Side-chain replacements in an antibody Fv designed against SdhE

The target is the FAD assembly factor SdhE from Sphingomonadales.

Target sequence: MNDNDSPAHRLARMKFRAWHRGTREADYMIGCFFDTRHAGWDAAALDWFERLLEEDDVDIMAWALGTQPVPAAFEGPEMDAMRRLDYVDIPR

Starting design, with heavy (HC) and light (LC) chains each numbered sequentially: VH: QVQLVQSGAEVKKPGSSVKVSCKASGYVFFVLAIHWVRQAPGQGLEWMGEIFIAIGDTDYNQRFKGRVTITADESTSTAYMELSSLRSEDTAVYYCARYDYSEGVNKLIWGQGTLVTVSS VL: DIVMTQTPLSLSVTPGQPASISCRSSQSLDDDYSPTKLHWYLQKPGQSPQLLIYEASNRASGVPDRFSGSGSGTDFTLKISRVEAEDVGVYYCMQDKRDSLTFGQGTKLEIK

Predicted complex (target, then binder):
Amino acid sequence: MNDNDSPAHRLARMKFRAWHRGTREADYMIGCFFDTRHAGWDAAALDWFERLLEEDDVDIMAWALGTQPVPAAFEGPEMDAMRRLDYVDIPR
Amino acid sequence: QVQLVQSGAEVKKPGSSVKVSCKASGYVFFVLAIHWVRQAPGQGLEWMGEIFIAIGDTDYNQRFKGRVTITADESTSTAYMELSSLRSEDTAVYYCARYDYSEGVNKLIWGQGTLVTVSS
Amino acid sequence: DIVMTQTPLSLSVTPGQPASISCRSSQSLDDDYSPTKLHWYLQKPGQSPQLLIYEASNRASGVPDRFSGSGSGTDFTLKISRVEAEDVGVYYCMQDKRDSLTFGQGTKLEIK
């Protein structure tokens, strides 16, 4: 909508929101997913992730861990990738 | 459904160490933290620290002044809490806990507790 | 580190009467991007703590509607509109903002 919606500003905003969920557990899940995957995303995948960021962390965590069914609005290849959990392995 | 099963009660002498285990059964969610919380008789809950099992990252309550060490064995889905230089005031029930998102709420699931008694 | 302070530390209540427990944090538990990181647990005698209220005001599954939570920022309240015998135990507020869990001292509720 405005200058803050440039591709670079949008990505920076999404990265910030992904890593500032308020608990380390959610930061690692959502932040690592964004950092490892966003370079390969098309516009639809970016839109999907931006909508995901609006959801409560409890729900996002439950979907990613498979402890609650994924809502139809979030089903798709990006959620399938998030549920693989292979992106949280941060080097020690 | 995640369950946490802890090792049995221990009786220790002052100055020694204790190592309590916490095995996660069922589906292993290695990306989640295991927390350690203790409760002395008739007293409140005191957080001791946490470990993120998959990455081995730990964080400790500074009130234990380096006496606590939390580790994990990923192959057995088991976390360990070791408390050294034991004193009588360390007599407590020691719990492990982790978040369970199966009900769509921010809910801790607790192990059954391990009583550690420190006496001469 | 965030300090959690509960008042009162002890309550003795006649069955059917209301009860109110206050919890204050040394830092705001609100966040621009996430729900309030304040939760209430009940530890009944001989049991592990059980979740009552999450994110300041939401009742956990199976919790009777006589329990309610409110508050924001640094000031939070748990209310029981009508205390019953099964409500006996120790009530804790707990914060999980960032990377630690901190509990209040606990409020022991007893029946007169």
């Amino acid at each position: 909508m405005n200058d803050n919606d440039s591709p670079a500003h949008r990505l920076a905003r999404m990265k910030f929101r992904a890593w500032h969920r308020g608990t380390r557990e959610a930061d690692y899940m959502i932040g690592c997913f964004f950092d490892t995957r966003h370079a390969g995303w098309d516009a639809a995948a970016l839109d999907w992730f931006e909508r995901l960021l609006e959801e409560d962390d409890v729900d996002i965590m439950a979907w990613a861990l498979g402890t609650q069914p994924v809502p139809a609005a979030f089903e798709g290849p990006e959620m399938d990738a998030m549920r693989r959990l292979d992106y949280v392995d941060i080097p020690r | 459904q995640v369950q946490l099963v802890q090792s049995g009660a221990e009786v220790k002498k002052p100055g020694s160490s204790v190592k309590v285990s916490c095995k996660a059964s069922g589906y292993v969610f290695f990306v989640l933290a295991i927390h350690w919380v203790r409760q002395a008789p008739g007293q409140g809950l005191e957080w001791m620290g946490e470990i993120f099992i998959a990455i081995g990252d730990t964080d400790y309550n500074q009130r234990f002044k380096g006496r606590v060490t939390i580790t994990a064995d990923e192959s057995t889905s088991t976390a360990y809490m070791e408390l050294s230089s034991l004193r009588s005031e360390d007599t407590a029930v020691y719990y492990c806990a982790r978040y369970d998102y199966s009900e769509g709420v921010n809910k801790l699931i607790w192990g059954q507790g391990t009583l550690v008694t420190v006496s001469s | 580190d965030i300090v959690m302070t509960q008042t009162p530390l002890s309550l003795s209540v006649t069955p059917g009467q209301p009860a109110s427990i206050s919890c204050r944090s040394s830092q705001s538990l609100d966040d621009d991007y996430s729900p309030t990181k304040l939760h209430w647990y009940l530890q009944k005698p001989g049991q592990s703590p059980q979740l009552l209220i999450y994110e300041a005001s939401n009742r956990a599954s199976g919790v009777p509607d006589r329990f309610s939570g409110s508050g924001s920022g640094t000031d939070f309240t748990l209310k029981i509109s009508r205390v019953e015998a099964e409500d006996v135990g120790v009530y804790y507020c707990m914060q999980d903002k960032r990377d630690s869990l901190t509990f209040g001292q606990g409020t022991k509720l007893e029946i007169k």

All structures and outcomes here are computational predictions, not measurements.

Variant 1. HC F52E replaces a CDR-H2 ring that rests against target R24, E25 and Y28. Judged against the baseline, here the starting design, the variant's predicted hold on the target is looser. The glutamate still meets R24 and Y28 but sits close to E25, so charge repulsion probably compounds the loss of the ring.

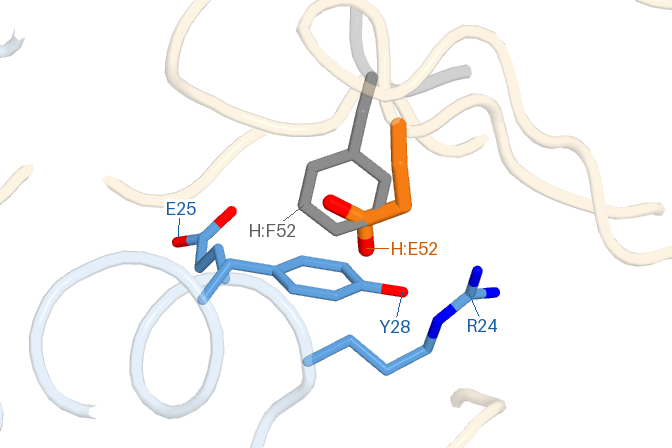
HC F52E with target R24, E25 and Y28, showing the old side chain in gray, the new in orange and target residues in blue. Throughout, dashed lines are the polar contacts of just the one model drawn; the description keeps to bonds found in a majority of the models.

Variant 2. HC V31Y changes a CDR-H1 contact with target V88, and LC K97D changes a CDR-L3 residue that grazes target G22. Computed affinity following the pair turns out lower. Both new residues keep the same partners, so the contacts neither explain the decline nor assign it to one replacement.

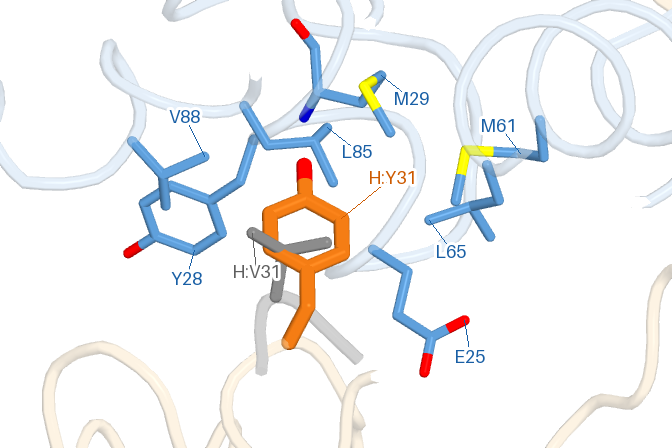
HC V31Y with target E25, Y28, M29, M61, L65, L85 and V88.

Variant 3. HC Y101V replaces a CDR-H3 tyrosine that lies against target E25, V58, M61, A62 and L65 and makes a backbone hydrogen bond to T67. Compared with the baseline, it is predicted to reduce affinity sharply. The variant cannot be placed reliably on the target, probably because valine is too small to cover this largely hydrophobic, helical surface.

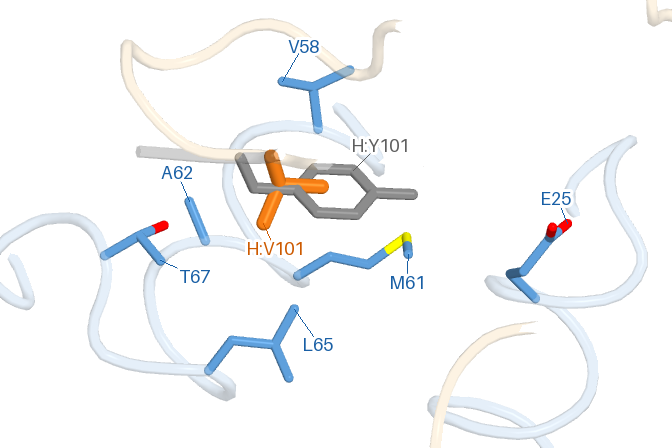
HC Y101V with target E25, V58, M61, A62, L65 and T67.

Variant 4. HC D57I replaces a CDR-H2 aspartate that forms a salt bridge with target R24 and a hydrogen bond to Y28. It leaves the Fv about as good a binder in the prediction. Isoleucine leans on Y28, and LC R98 loses its bonds to target G22 and D27. A new salt bridge from LC D99 to R24 may compensate. The baseline stands.

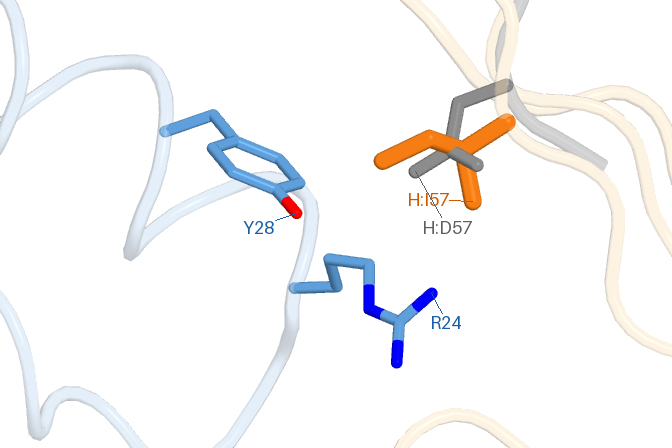
HC D57I with target R24 and Y28.

Variant 5. HC F30R in CDR-H1 and HC E103D in CDR-H3 replace residues that only brush target L85 and Q68, respectively. Against the baseline, the modelled hold is firmer, and both are carried forward. HC R30 forms a salt bridge with target D89, while HC D103 stays marginal. Elsewhere, LC D99 pairs with target R24 and HC S102 loses its backbone bond to Q68. The bridge to D89 is a plausible cause, although neither replacement is tested alone.

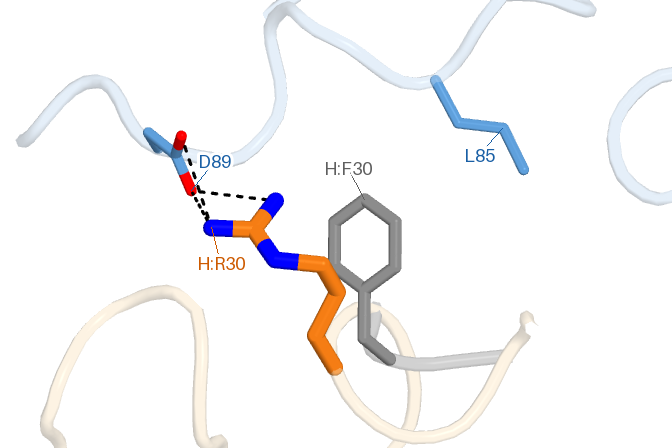
HC F30R with target L85 and D89.

Variant 6. HC V28G removes a CDR-H1 side chain in faint contact with target L65. Predicted affinity turns out higher, and the replacement joins the baseline. Glycine has no lasting partner, but HC Y27 now reaches target T67, HC E50 settles against R24 and HC S102 regains its bond to Q68, while HC L32 leaves L65. Glycine's backbone freedom may let neighboring residues seat better.

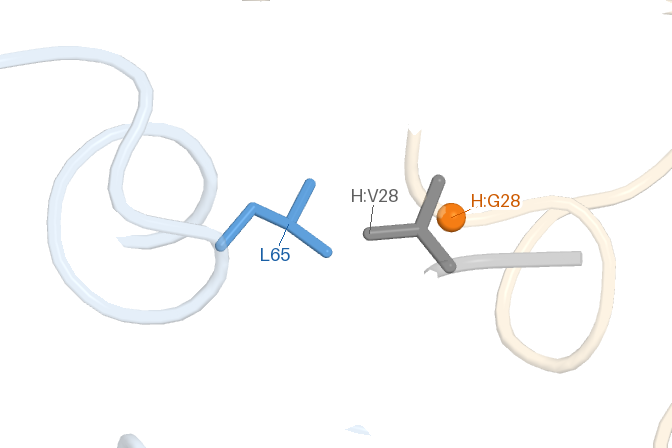
HC V28G with target L65.

Variant 7. HC D59P replaces a CDR-H2 aspartate that forms a salt bridge with target R24 in the current baseline. It is predicted to roughly preserve affinity and is not adopted. Proline only skims R24. The bridge may be dispensable because other acidic binder residues also serve that arginine.

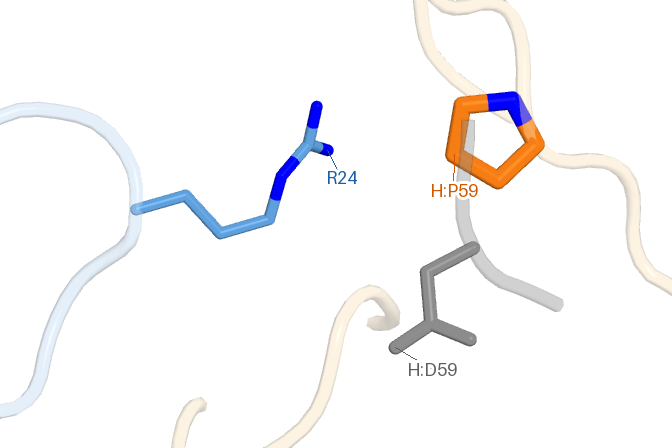
HC D59P with target R24.

Variant 8. HC Y99K replaces a CDR-H3 ring lying against target T23 and E25. The Fv is expected to remain a comparable binder, and the baseline is kept. Lysine hardly reaches E25 and forms no salt bridge despite its charge. New contacts from HC L32 to target L65 and HC A54 to target V88 may offset the lost packing.

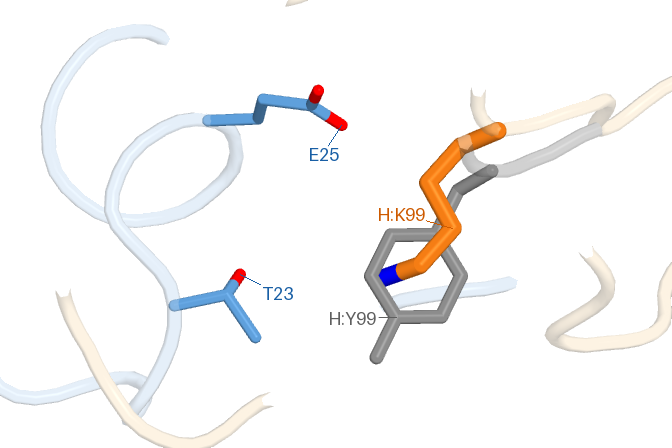
HC Y99K with target T23 and E25.

Variant 9. HC F52Y adds a hydroxyl to the ring that currently contacts target R24, E25, Y28 and V88. The predicted hold is neither clearly firmer nor looser, so phenylalanine stays. Tyrosine keeps all these partners except V88. Together with variant 1, this suggests that the site suits an uncharged aromatic ring.

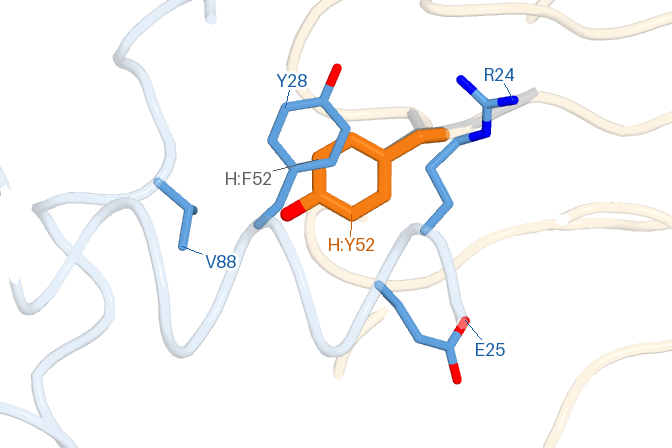
HC F52Y with target R24, E25, Y28 and V88.

Variant 10. HC Y101F removes the hydroxyl from a tyrosine that now hydrogen-bonds to target E25 while covering V58, M61, A62 and L65. Modelled affinity turns out lower. Phenylalanine keeps the hydrophobic contacts and the backbone bond to target T67 but loses E25, and HC D57 and D59 lose polar contacts too. The milder decline than with valine suggests that both ring and hydroxyl contribute.

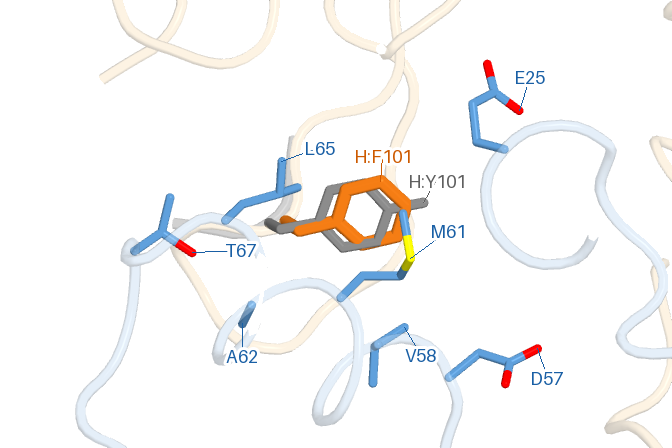
HC Y101F with target E25, D57, V58, M61, A62, L65 and T67.

Variant 11. HC D103E restores the starting glutamate and LC K97P puts proline into CDR-L3, at positions in light contact with target Q68 and G22, respectively. The pair is predicted to keep affinity near the baseline and is not retained. Both contacts remain slight. Unless the proline masks a loss, this points to HC F30R as the source of the gain in variant 5.

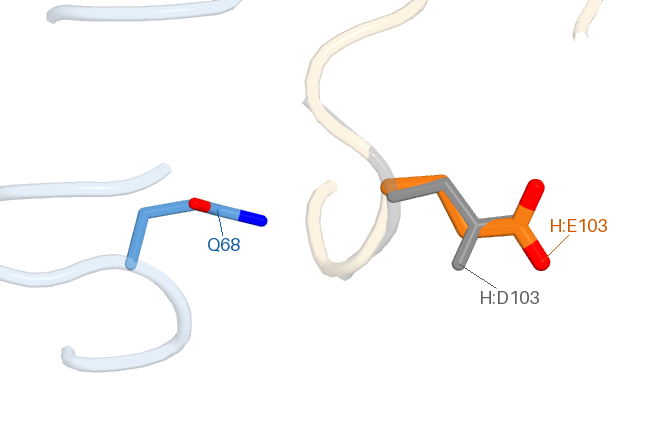
HC D103E with target Q68.

Variant 12. HC L32F changes a CDR-H1 leucine resting on target E25, and HC G104N changes a CDR-H3 glycine that skirts target V58, D59 and Q68. Together they leave the Fv a far weaker predicted binder. No dependable bound arrangement emerges. Either larger residue might crowd the interface, or the loop might need glycine's flexibility, but the effects cannot be separated.

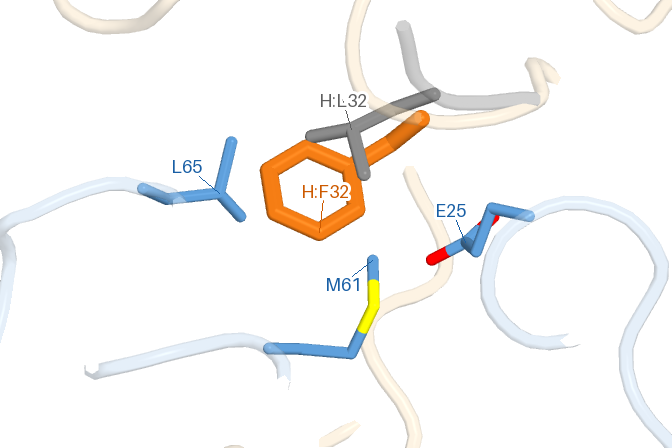
HC L32F, laid onto the earlier design's pose, with target E25, M61 and L65.

Variant 13. HC D103L replaces the aspartate at the edge of target Q68 with a hydrophobic residue. Judged against the baseline, the computed hold is about the same, and aspartate stays. Leucine is just as peripheral, which suggests that charge matters little here.

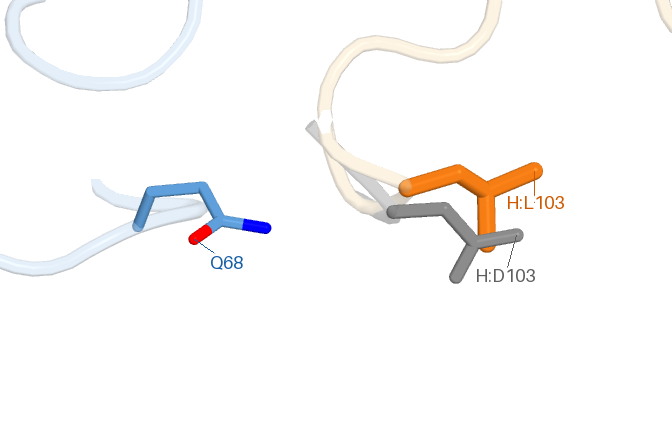
HC D103L with target Q68.

Variant 14. LC Y33D replaces a CDR-L1 tyrosine that leans on target R17. Predicted affinity turns out essentially unchanged, and the baseline stands. Aspartate finds no stable partner, even with arginine nearby. The loss may be balanced by HC L32 reaching target L65 and by relief of a like-charge approach between LC E55 and target D56.

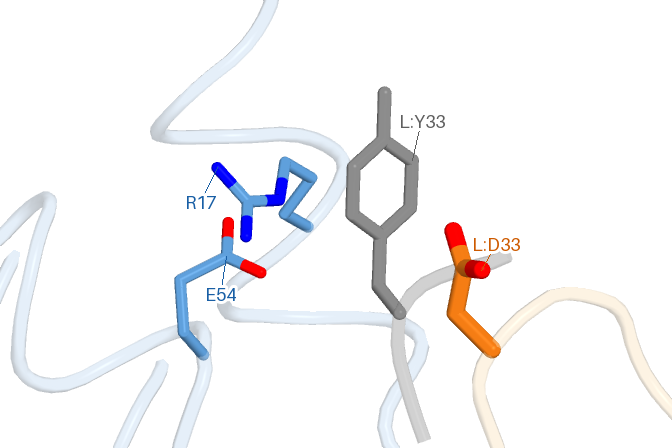
LC Y33D with target R17 and E54.

Variant 15. HC Y27L and HC V31I change CDR-H1 residues that contact target L65 and T67, and target V88, respectively. Compared with the baseline, the pair is predicted to reduce affinity. Isoleucine spreads across target M29, L65, L85 and V88, whereas leucine loses T67 and scarcely meets L65. Losing the ring may outweigh the added packing, though neither replacement is isolated.

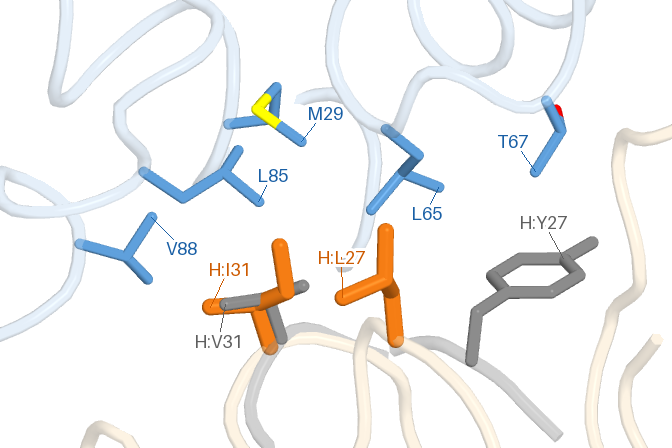
HC V31I and HC Y27L with target M29, L65, T67, L85 and V88.

Variant 16. HC N106R replaces a CDR-H3 asparagine in glancing contact with target V58. It leaves the Fv a stronger predicted binder and is carried forward. Arginine lies along target T23 and forms a salt bridge with E25. Its reach and charge probably outweigh losses elsewhere, including the hydrogen bond from HC D57 to target Y28.

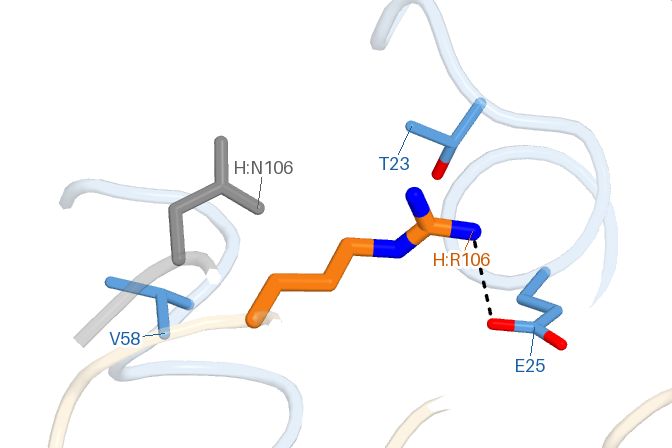
HC N106R with target T23, E25 and V58.

Variant 17. HC S102Y replaces a CDR-H3 serine that makes a backbone hydrogen bond to target Q68. The modelled hold is about as firm as the baseline's, and serine is kept. Tyrosine gives up that bond and rests against target T67, apparently an even trade.

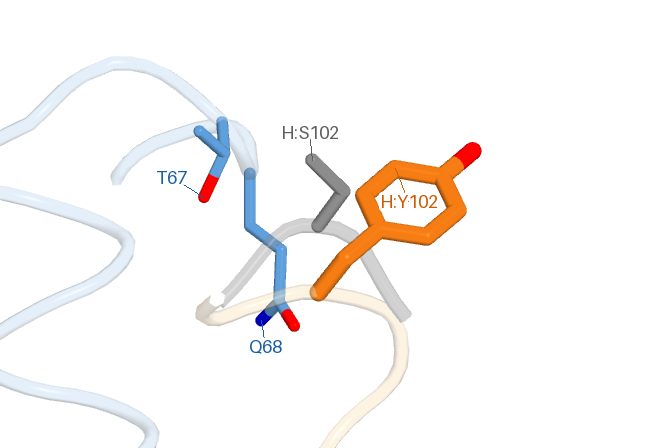
HC S102Y with target T67 and Q68.

The best design overall carries HC V28G, F30R, E103D and N106R. It is predicted to bind far better than the starting design, and its interface is modelled with confidence.

Final design: VH: QVQLVQSGAEVKKPGSSVKVSCKASGYGFRVLAIHWVRQAPGQGLEWMGEIFIAIGDTDYNQRFKGRVTITADESTSTAYMELSSLRSEDTAVYYCARYDYSDGVRKLIWGQGTLVTVSS VL: DIVMTQTPLSLSVTPGQPASISCRSSQSLDDDYSPTKLHWYLQKPGQSPQLLIYEASNRASGVPDRFSGSGSGTDFTLKISRVEAEDVGVYYCMQDKRDSLTFGQGTKLEIK

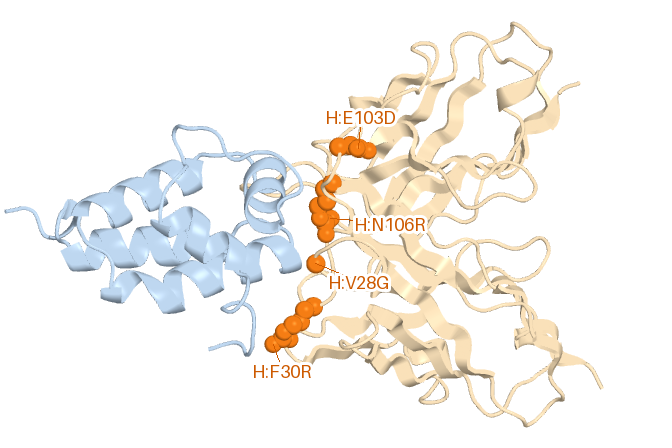
The whole final complex, with the target in pale blue, the binder in pale orange and side chains that differ from the start as orange spheres.

The predictions favor a binder built around target E25 and the adjacent hydrophobic surface of V58, M61, A62 and L65. Tyrosine at HC 101 serves both, with its hydroxyl on the acid and its ring on the nonpolar residues. Arginine at HC 106 adds a salt bridge to E25, which lysine at HC 99 does not form. HC 52 favors phenylalanine or tyrosine against target R24, E25 and Y28. In CDR-H1, glycine is preferred to valine at HC 28. Paired replacements point less firmly to arginine at HC 30, facing target D89, and tyrosine at HC 27, against target L65 and T67.

Acidic residues at HC 50, HC 57 and LC 99 pair with target R24, although a single bridge to it can be lost at little predicted cost. HC 59, 99, 102 and 103 and LC 33 tolerate the replacements tried. The predictions argue against an acid at HC 52 and against removing the ring or hydroxyl at HC 101. They also disfavor enlarging HC 32 and 104 together, and both variants with a larger HC 31 fare worse, though each carries a second replacement that may be responsible.